The target is a type II toxin-antitoxin system RelE/ParE family toxin.

Target sequence: MEFYSVLLKPSVEKDFRGLPKAILSRVFSAIENLGEEPFPSKAAKLEGMDRTFRIRIGDYRIIYEVEKTKKVITILYVRHRREVYRRF

Starting minibinder sequence: EEDIILGAYQELLNSGQDVKRVYRLLFKLQLKYYMYLGDKEKGANKEELEESRKQLEEAVKEMEEYLEKGDVSEEFKKIVRAYIEEIKKVLAEQ

Backbone model:
């Protein structure tokens, strides 16, 4: 039960600005929980990606990577479900 | 400037100490800041804006108290104080 360090990429700040307030609150709560539980039951591994996962928050997705060896989580995107596949 | 908060998270990653409480405080500060900015940008009603302002001010005070007493690096303190100064400038705007 070791804590994972959480790193937010710079682009995530812009994503946060676009979120409804209720969604933003839930997103931050979920990100905080990832430090204690990097693989929550709600998380799904992204197809074709080795260490990339998603968490559903309403119509939005938190996309993150987990590096087990270094115990680091990197938050990559928080975007509407329709926009998640633009980068892949 | 837009990357100030990223620097704080990177410094926590580099510190190697028990950072759970610090992440909670930093996440709370950041959350309250974006909620206030959202209310301000959308022209939220007076009551909502005053509440988000109050909550942001409380989060700033809590982080400032932690930085004074907390066991974190001087580099982390410097970065977060710069972030807090940015927040205070925004709070001073009409």
């Amino acid at each position: 039960m070791e804590f994972y360090s959480v790193l937010l990429k710079p682009s995530v700040e812009k994503d946060f600005r676009g979120l409804p307030k209720a969604i933003l609150s839930r997103v931050f709560s979920a990100i905080e929980n990832l430090g204690e539980e990097p693989f929550p039951s709600k998380a799904a591994k992204l197809e074709g990606m080795d260490r990339t996962f998603r968490i559903r928050i309403g119509d939005y997705r938190i996309i993150y990577e987990v590096e087990k060896t270094k115990k680091v989580i990197t938050i990559l995107y928080v975007r509407h479900r329709r926009e998640v596949y633009r980068r892949f | 400037e837009e990357d100030i908060i990223l620097g704080a998270y990177q410094e926590l990653l580099n510190s190697g100490q028990d950072v759970k409480r610090v992440y909670r405080l930093l996440f709370k500060l950041q959350l309250k800041y974006y909620m206030y900015l959202g209310d301000k940008e959308k022209g939220a009603n007076k009551e909502e804006l005053e509440e988000s302002r109050k909550q942001l001010e409380e989060a700033v005070k809590e982080m400032e108290e932690y930085l004074e007493k907390g066991d974190v690096s001087e580099e982390f303190k410097k970065i977060v104080r710069a972030y807090i100064e940015e927040i205070k400038k925004v709070l001073a705007e009409q």

Every structure and every effect on binding described here is predicted by computation, not measured.

What does glutamate do in place of Leu31, in the binder's second helix?

The calculation favors it. Leucine lies against the target's Leu24, Ser25 and Phe28. Glutamate gives up Leu24, keeps the other contacts and adds a hydrogen bond to Ser25, which suggests that this partly polar spot suits a side chain able to pair with the serine hydroxyl. This variant becomes the working design, the one on which the next trial builds and against which it is compared.

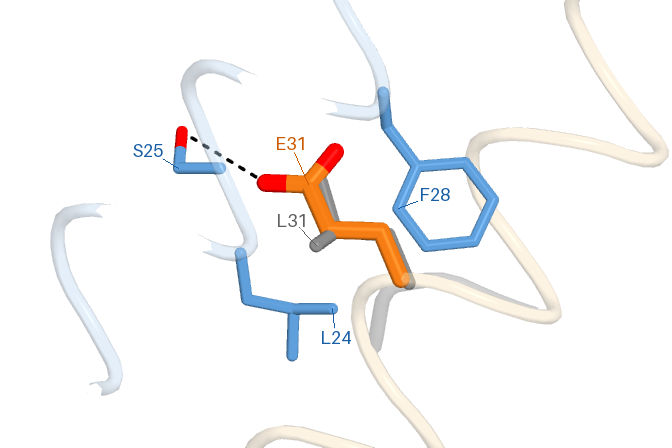
Glutamate in place of Leu31, with the old side chain gray, the new one orange and the target's Leu24, Ser25 and Phe28 blue. These views use one predicted model apiece and draw its polar contacts as dashes; the description keeps to bonds found in a majority of the models.

How does arginine fare in place of Lys20, early in the second helix?

It ranks better and joins the working design. Both side chains rest on the target's Phe3 and form a salt bridge with its Glu36. Arginine's broad, flat guanidinium group may serve those partners better, though a new contact between binder Leu13 and target Val72 could also contribute.

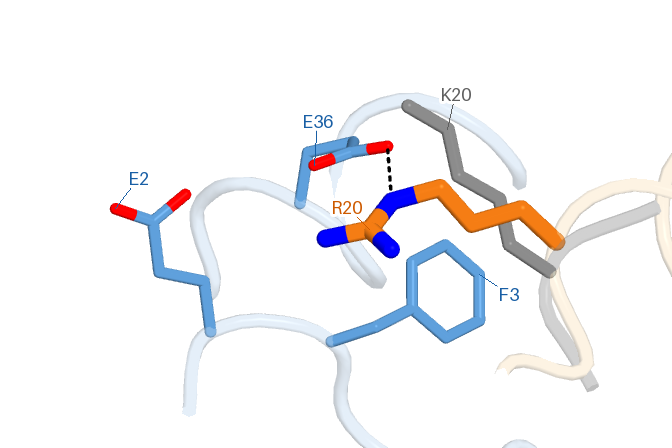
Arginine in place of Lys20, with target Glu2, Phe3 and Glu36.

What comes of tyrosine in place of Glu2, in the binder's opening loop?

The mutation is predicted to be harmful, so Glu2 stays. The glutamate only grazes target Glu13, whereas the tyrosine settles against target Pro10. Elsewhere, binder Arg20 loses its close packing with target Glu36, a cost that may outweigh what the ring adds.

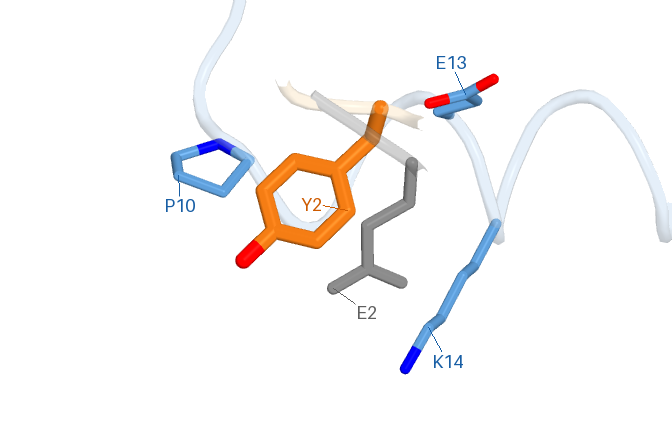
Tyrosine in place of Glu2, with target Pro10, Glu13 and Lys14.

And valine in place of Tyr9, in the first helix?

This variant ranks worse and is dropped. Tyrosine reaches Leu7 and Leu8 on a target strand, but the much shorter valine finds no lasting partner. The binder shifts, separating its Leu6 from target Pro10 and its Leu13 from target Val72. The reach of the ring probably helps seat the first helix.

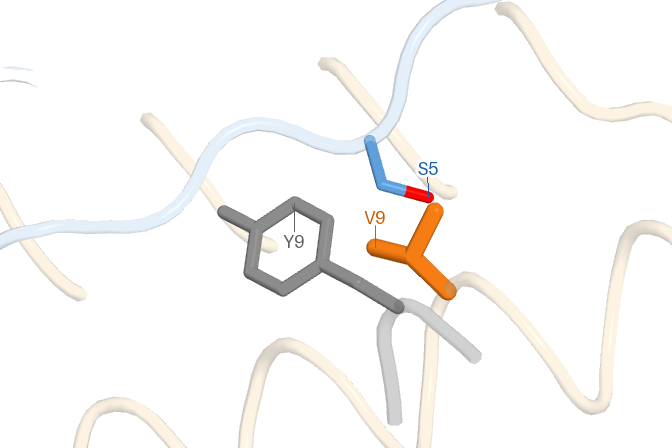
Valine in place of Tyr9, with target Ser5 and the old binder overlaid on the new pose.

Does glutamine in place of Val19, in the loop before the second helix, change the prediction?

The ranking stays about the same. Glutamine leans on target Phe3 just as valine does, so that contact does not seem to need a purely hydrophobic side chain. The salt bridge from binder Glu41 to target Arg17 disappears at no evident net cost. The working design keeps valine.

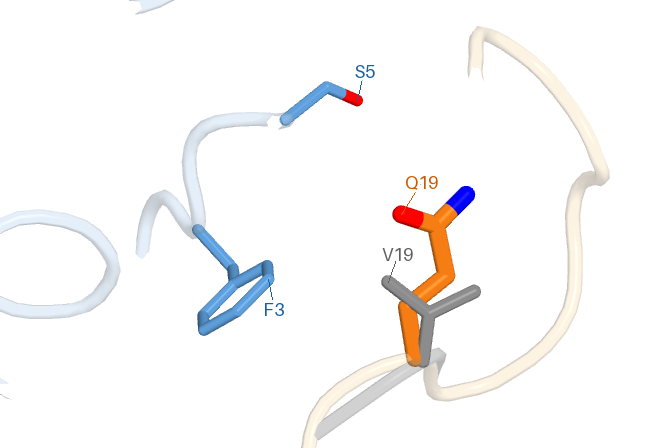
Glutamine in place of Val19, with target Phe3 and Ser5.

What about aspartate in place of Glu41, late in the second helix?

It is predicted to be harmless, but brings no gain and is not adopted. Although shorter by a methylene group, aspartate still makes the salt bridge with target Arg17. In this setting either acid appears to reach well enough.

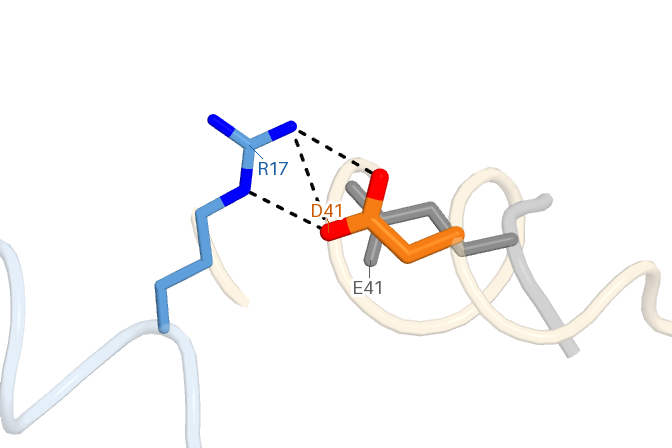
Aspartate in place of Glu41, with target Arg17.

How does the binder respond to tyrosine in place of Asp3, in its opening loop?

By the model, it is more likely to bind, and the mutation is kept. Aspartate merely brushes target Pro10, while tyrosine lies against target Leu7, Lys9 and Thr74. The binder moves, and its Ile4 now meets target Leu8 and Glu13 and forms a backbone-to-backbone hydrogen bond with that leucine. This closer fit of loop to strand plausibly outweighs the contacts given up by binder Leu6, Tyr9 and Leu13.

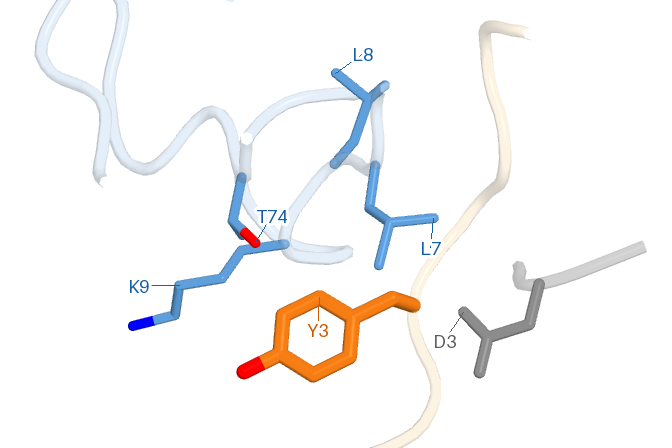
Tyrosine in place of Asp3, with target Leu7, Leu8, Lys9 and Thr74 and the old binder overlaid on the new pose.

What happens with arginine in place of Leu6, in the first helix?

The calculation strongly disfavors it, and leucine stays. In the working design, Leu6 nestles against target Val6 and Leu8, and its backbone hydrogen-bonds to that of the valine. Arginine hardly reaches Leu8, and the binder shifts so that its Tyr3 leaves target Leu7, Lys9 and Thr74. A long, charged side chain seems ill suited to this hydrophobic patch.

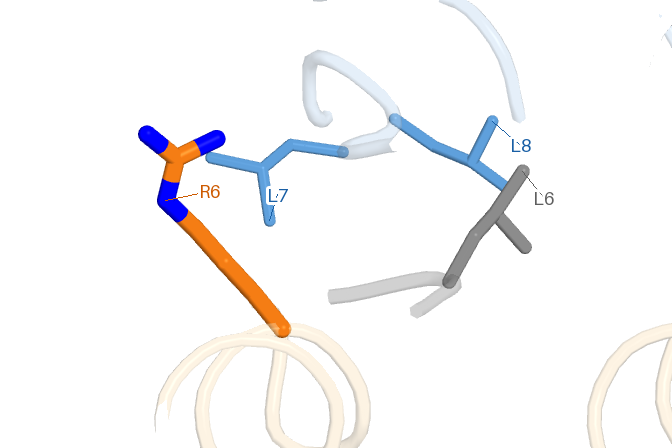
Arginine in place of Leu6, with target Leu7 and Leu8 and the old binder overlaid on the new pose.

What if one trial combines threonine in place of Val19, in the loop before the second helix, with glycine in place of Glu48, in the third helix?

The pair ranks better, and both enter the working design. Neither gains a contact itself: threonine touches target Phe3 more lightly than valine does, and glycine lacks the glutamate's faint contact with target Lys21. The binder repositions, however. Its Leu6 gains target Pro10 and Glu13, and its Tyr3 trades target Leu7, Lys9 and Thr74 for Glu13. The new seating may explain the benefit, but neither mutation can be credited alone.

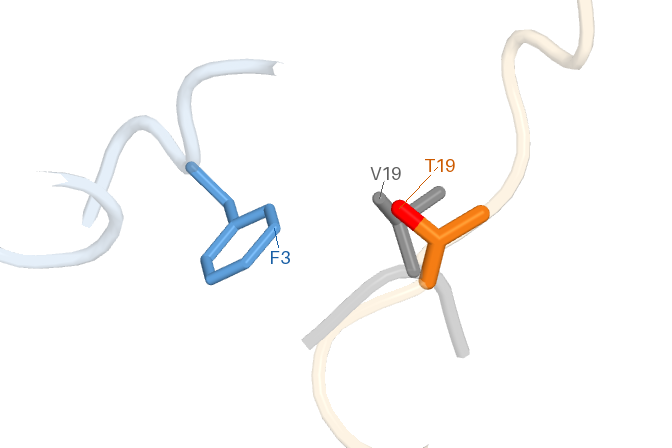
Threonine in place of Val19, with target Phe3 and the old binder overlaid on the new pose.

How do glutamate in place of Phe27 and tyrosine in place of Glu31 fare together in the second helix?

They rank far worse and are discarded. Binder Phe27 normally sits among target Val6, Phe28, Ile31 and Glu32, while binder Glu31 hydrogen-bonds to target Ser25. The variant cannot be placed reliably on the target, so its contacts are unknown. Putting a charge into a largely hydrophobic site beside another acid could be costly, as could a bulky ring next to Ser25, and the trial does not separate the two.

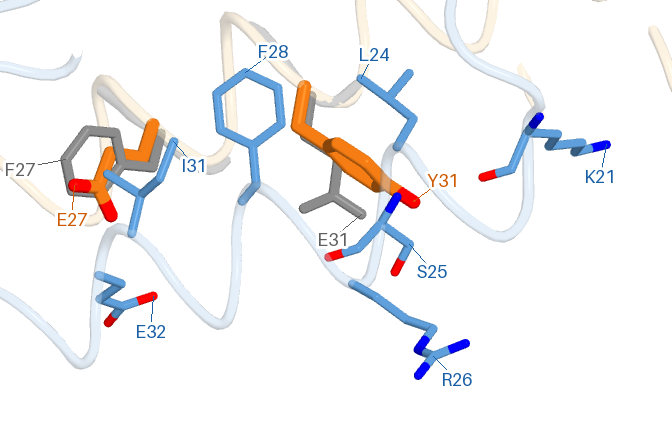
Glutamate in place of Phe27 and tyrosine in place of Glu31, overlaid on the earlier design's pose, with target Lys21, Leu24, Ser25, Arg26, Phe28, Ile31 and Glu32.

What is the effect of isoleucine in place of Asp18, in the loop between the first two helices?

The model makes this variant far less likely to bind, so Asp18 remains. Neither residue holds a contact with the target, which leaves no direct explanation. The binder does shift, with its Leu6 losing target Pro10 and Glu13 and its Tyr9 losing target Leu8. Aspartate often stabilizes turns and helix starts, so it may help position the first helix.

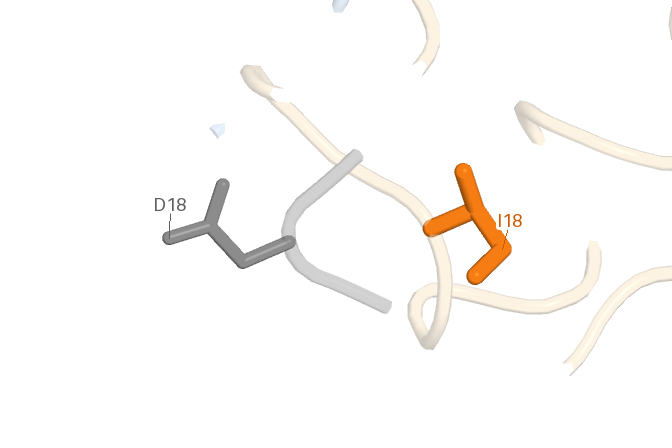
Isoleucine in place of Asp18, with the old binder overlaid on the new pose and no target residue near enough to draw.

How does aspartate in place of Glu41 do in the present working design?

This time it is disfavored, and glutamate is retained. The salt bridge from the second helix to target Arg17 survives, but the binder moves: its Tyr3 returns to target Lys9 and Thr74, and its Leu6 leaves target Pro10 and Glu13. Since the same mutation is neutral in an earlier design, the cost probably lies in disturbing the newer seating.

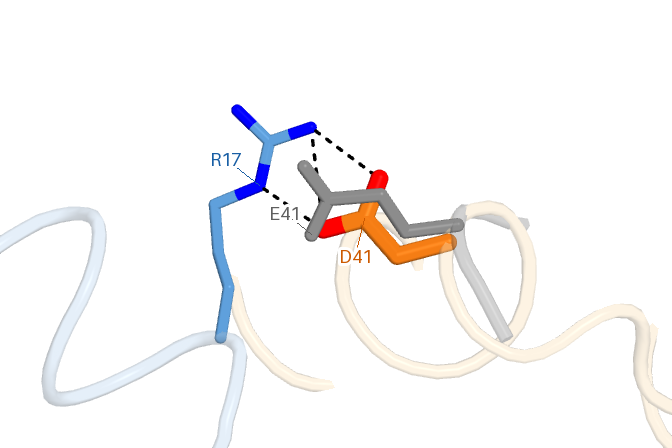
Aspartate in place of Glu41, with target Arg17 and the old binder overlaid on the new pose.

What does lysine in place of Leu6 do to the first helix's fit?

It is predicted to be harmful and is not kept. Leucine now covers target Leu8, Pro10 and Glu13, and lysine holds on to none of them. Binder Tyr3 also parts from target Glu13. As with arginine, a flexible, charged side chain appears unable to replace hydrophobic packing, even with an acid nearby.

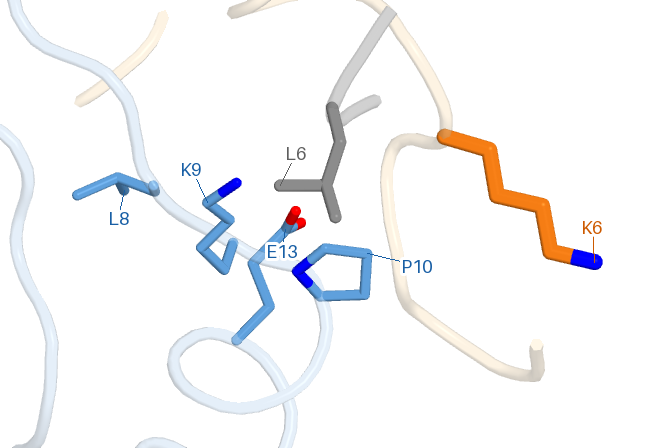
Lysine in place of Leu6, with target Leu8, Lys9, Pro10 and Glu13.

And isoleucine in place of Leu6?

It ranks worse, leaving leucine in the working design. Isoleucine keeps target Leu8 and Pro10 but misses Glu13. Farther off, binder Tyr34 loses its hydrogen bond to the Glu13 backbone, and binder Leu37 and Glu41 let go of target Arg17. Isoleucine branches closer to the backbone than leucine, so shape seems to matter here along with hydrophobicity.

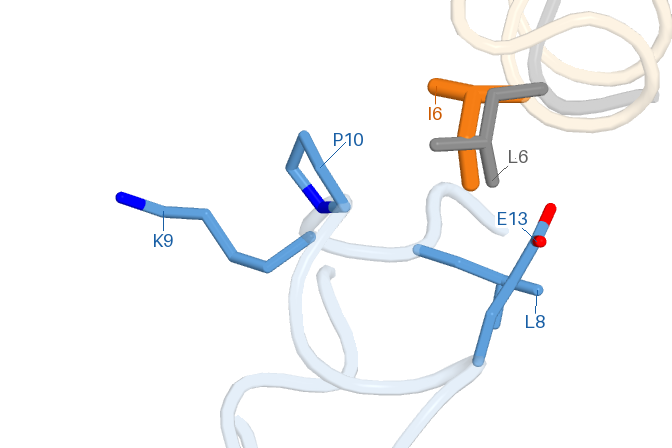
Isoleucine in place of Leu6, with target Leu8, Lys9, Pro10 and Glu13.

Where does glutamate in place of Gln10, in the first helix, leave the design?

By the model, it is about as likely to bind as before. Amide and acid alike only skim target Leu7, which may be why the added charge matters little. A new hydrogen bond from binder Arg20 to the backbone of target Met1 brings no evident advantage, and Gln10 stays.

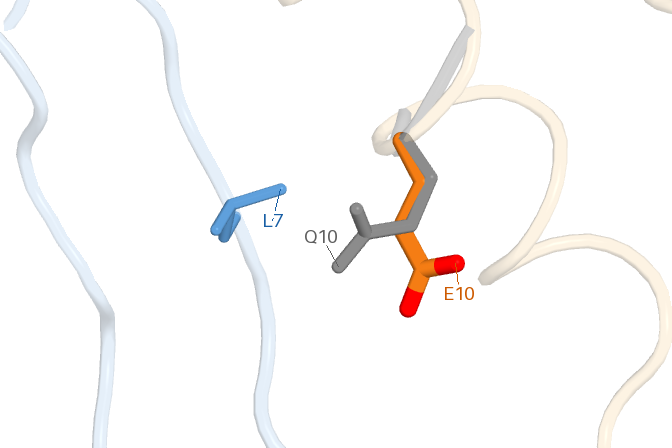
Glutamate in place of Gln10, with target Leu7.

What follows from tryptophan in place of Tyr34, in the second helix?

The mutation is predicted to be very harmful and is rejected. Tyrosine hydrogen-bonds to both the backbone and the side chain of target Glu13 while fitting against target Phe16, Arg17 and Leu24. Tryptophan touches Glu13 and Phe16 but makes neither bond, and binder Gln30 loses its own hydrogen bond to Glu13. The larger ring, lacking a hydroxyl, apparently cannot sustain this polar network.

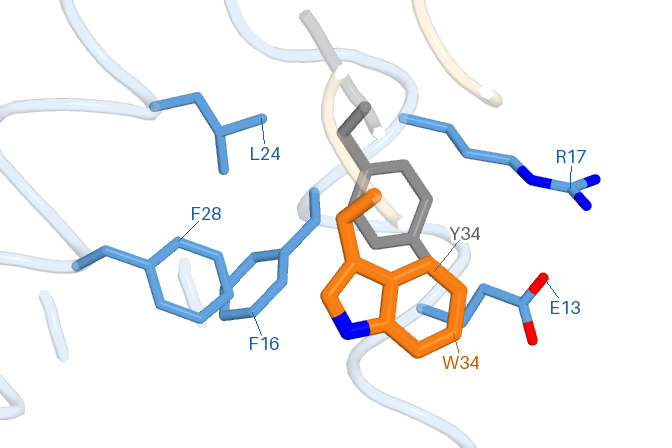
Tryptophan in place of Tyr34, with target Glu13, Phe16, Arg17, Leu24 and Phe28.

How is arginine in place of Met35, one step along that helix, judged?

The calculation disfavors it, so methionine remains. Met35 spans target Lys21, Leu24 and Ser25, whereas arginine meets only Lys21. It likely sacrifices hydrophobic contact while bringing like charges together. Binder Tyr34 also loses its bond to the backbone of target Glu13.

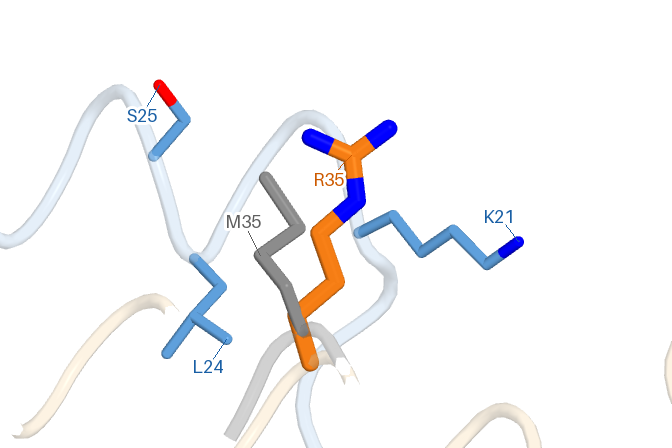
Arginine in place of Met35, with target Lys21, Leu24 and Ser25.

What about leucine in place of Tyr23, early in the second helix?

This variant ranks far worse and is set aside. Tyrosine lies along target Phe3, Ser5 and Val6 and hydrogen-bonds to the Val6 backbone. Leucine preserves contact with Phe3 and Val6, but loses Ser5 and has no polar group to make the bond. That missing anchor is a likely cause, although the bond from binder Tyr34 to the target's Glu13 backbone goes too.

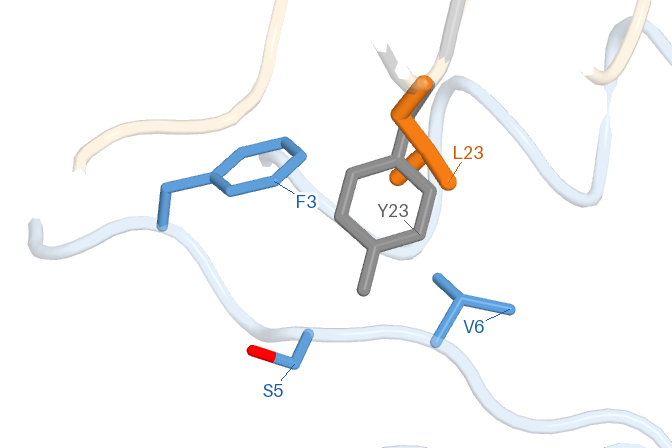
Leucine in place of Tyr23, with target Phe3, Ser5 and Val6.

What results from glutamate in place of Ile5, in the first helix, together with glutamate in place of Asp39, in the second?

The combination is less likely to bind, by the model, and neither mutation is kept. Ile5 is in only slight contact with target Glu13, while its replacement rests on target Leu7. Glu39 still touches target Lys21 but lacks the aspartate's salt bridge. The binder also shifts, drawing its Leu6 off target Pro10 and Glu13. The lost bridge or the shift could be responsible, and the share of each mutation is unknown.

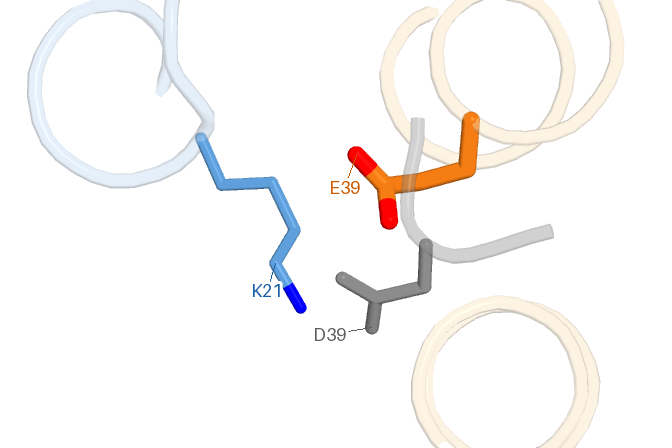
Glutamate in place of Asp39, with target Lys21.

Which design ranks best overall?

It is the working design with tyrosine in place of Asp3, threonine in place of Val19, arginine in place of Lys20, glutamate in place of Leu31 and glycine in place of Glu48. It ranks far better than the starting design, and its interface is predicted with confidence.

Final sequence: EEYIILGAYQELLNSGQDTRRVYRLLFKLQEKYYMYLGDKEKGANKEGLEESRKQLEEAVKEMEEYLEKGDVSEEFKKIVRAYIEEIKKVLAEQ

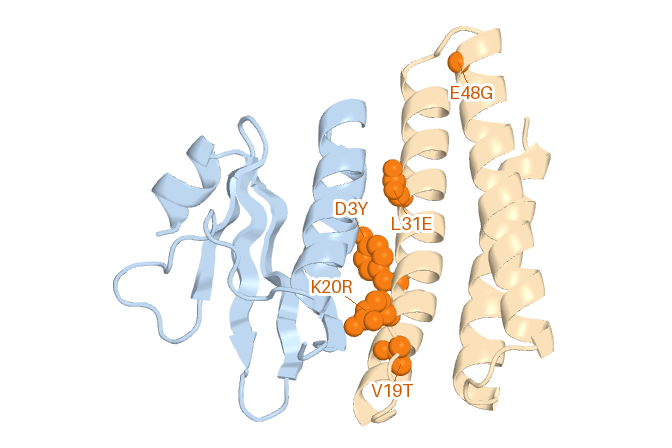
The whole final complex, with the target pale blue, the binder pale orange and the side chains that differ from the start as orange spheres.

What, then, does this target want from a binder?

The predictions favor an interface carried mainly by the binder's second helix, with tyrosines that both pack and hydrogen-bond: Tyr23 to the backbone of target Val6, and Tyr34, alongside Gln30, to target Glu13. Between them, binder Phe27 occupies a largely hydrophobic site, though it is never changed alone. Along the same helix, the model prefers arginine at position 20 for target Phe3 and Glu36, glutamate at 31 for target Ser25, and methionine at 35 for the patch around target Leu24. Acids at binder positions 39 and 41 pair with target Lys21 and Arg17.

Nearer the binder's start, the predictions favor tyrosine at 3, leucine at 6 and the long aromatic reach of tyrosine at 9, which together cover target Leu8, Pro10 and Glu13. Binder Thr19 and Gly48 are supported only as a pair, and position 10 accepts an amide or an acid.

The calculation argues against positive charges at binder positions 6 and 35, isoleucine at 6, tyrosine at 2, a short side chain at 9, and replacements that forfeit the hydrogen bonds of Tyr23 or Tyr34. It strongly disfavors glutamate at 27 combined with tyrosine at 31. It also favors leaving Asp18 alone, since even a residue with no lasting target contact can affect how the binder is predicted to sit.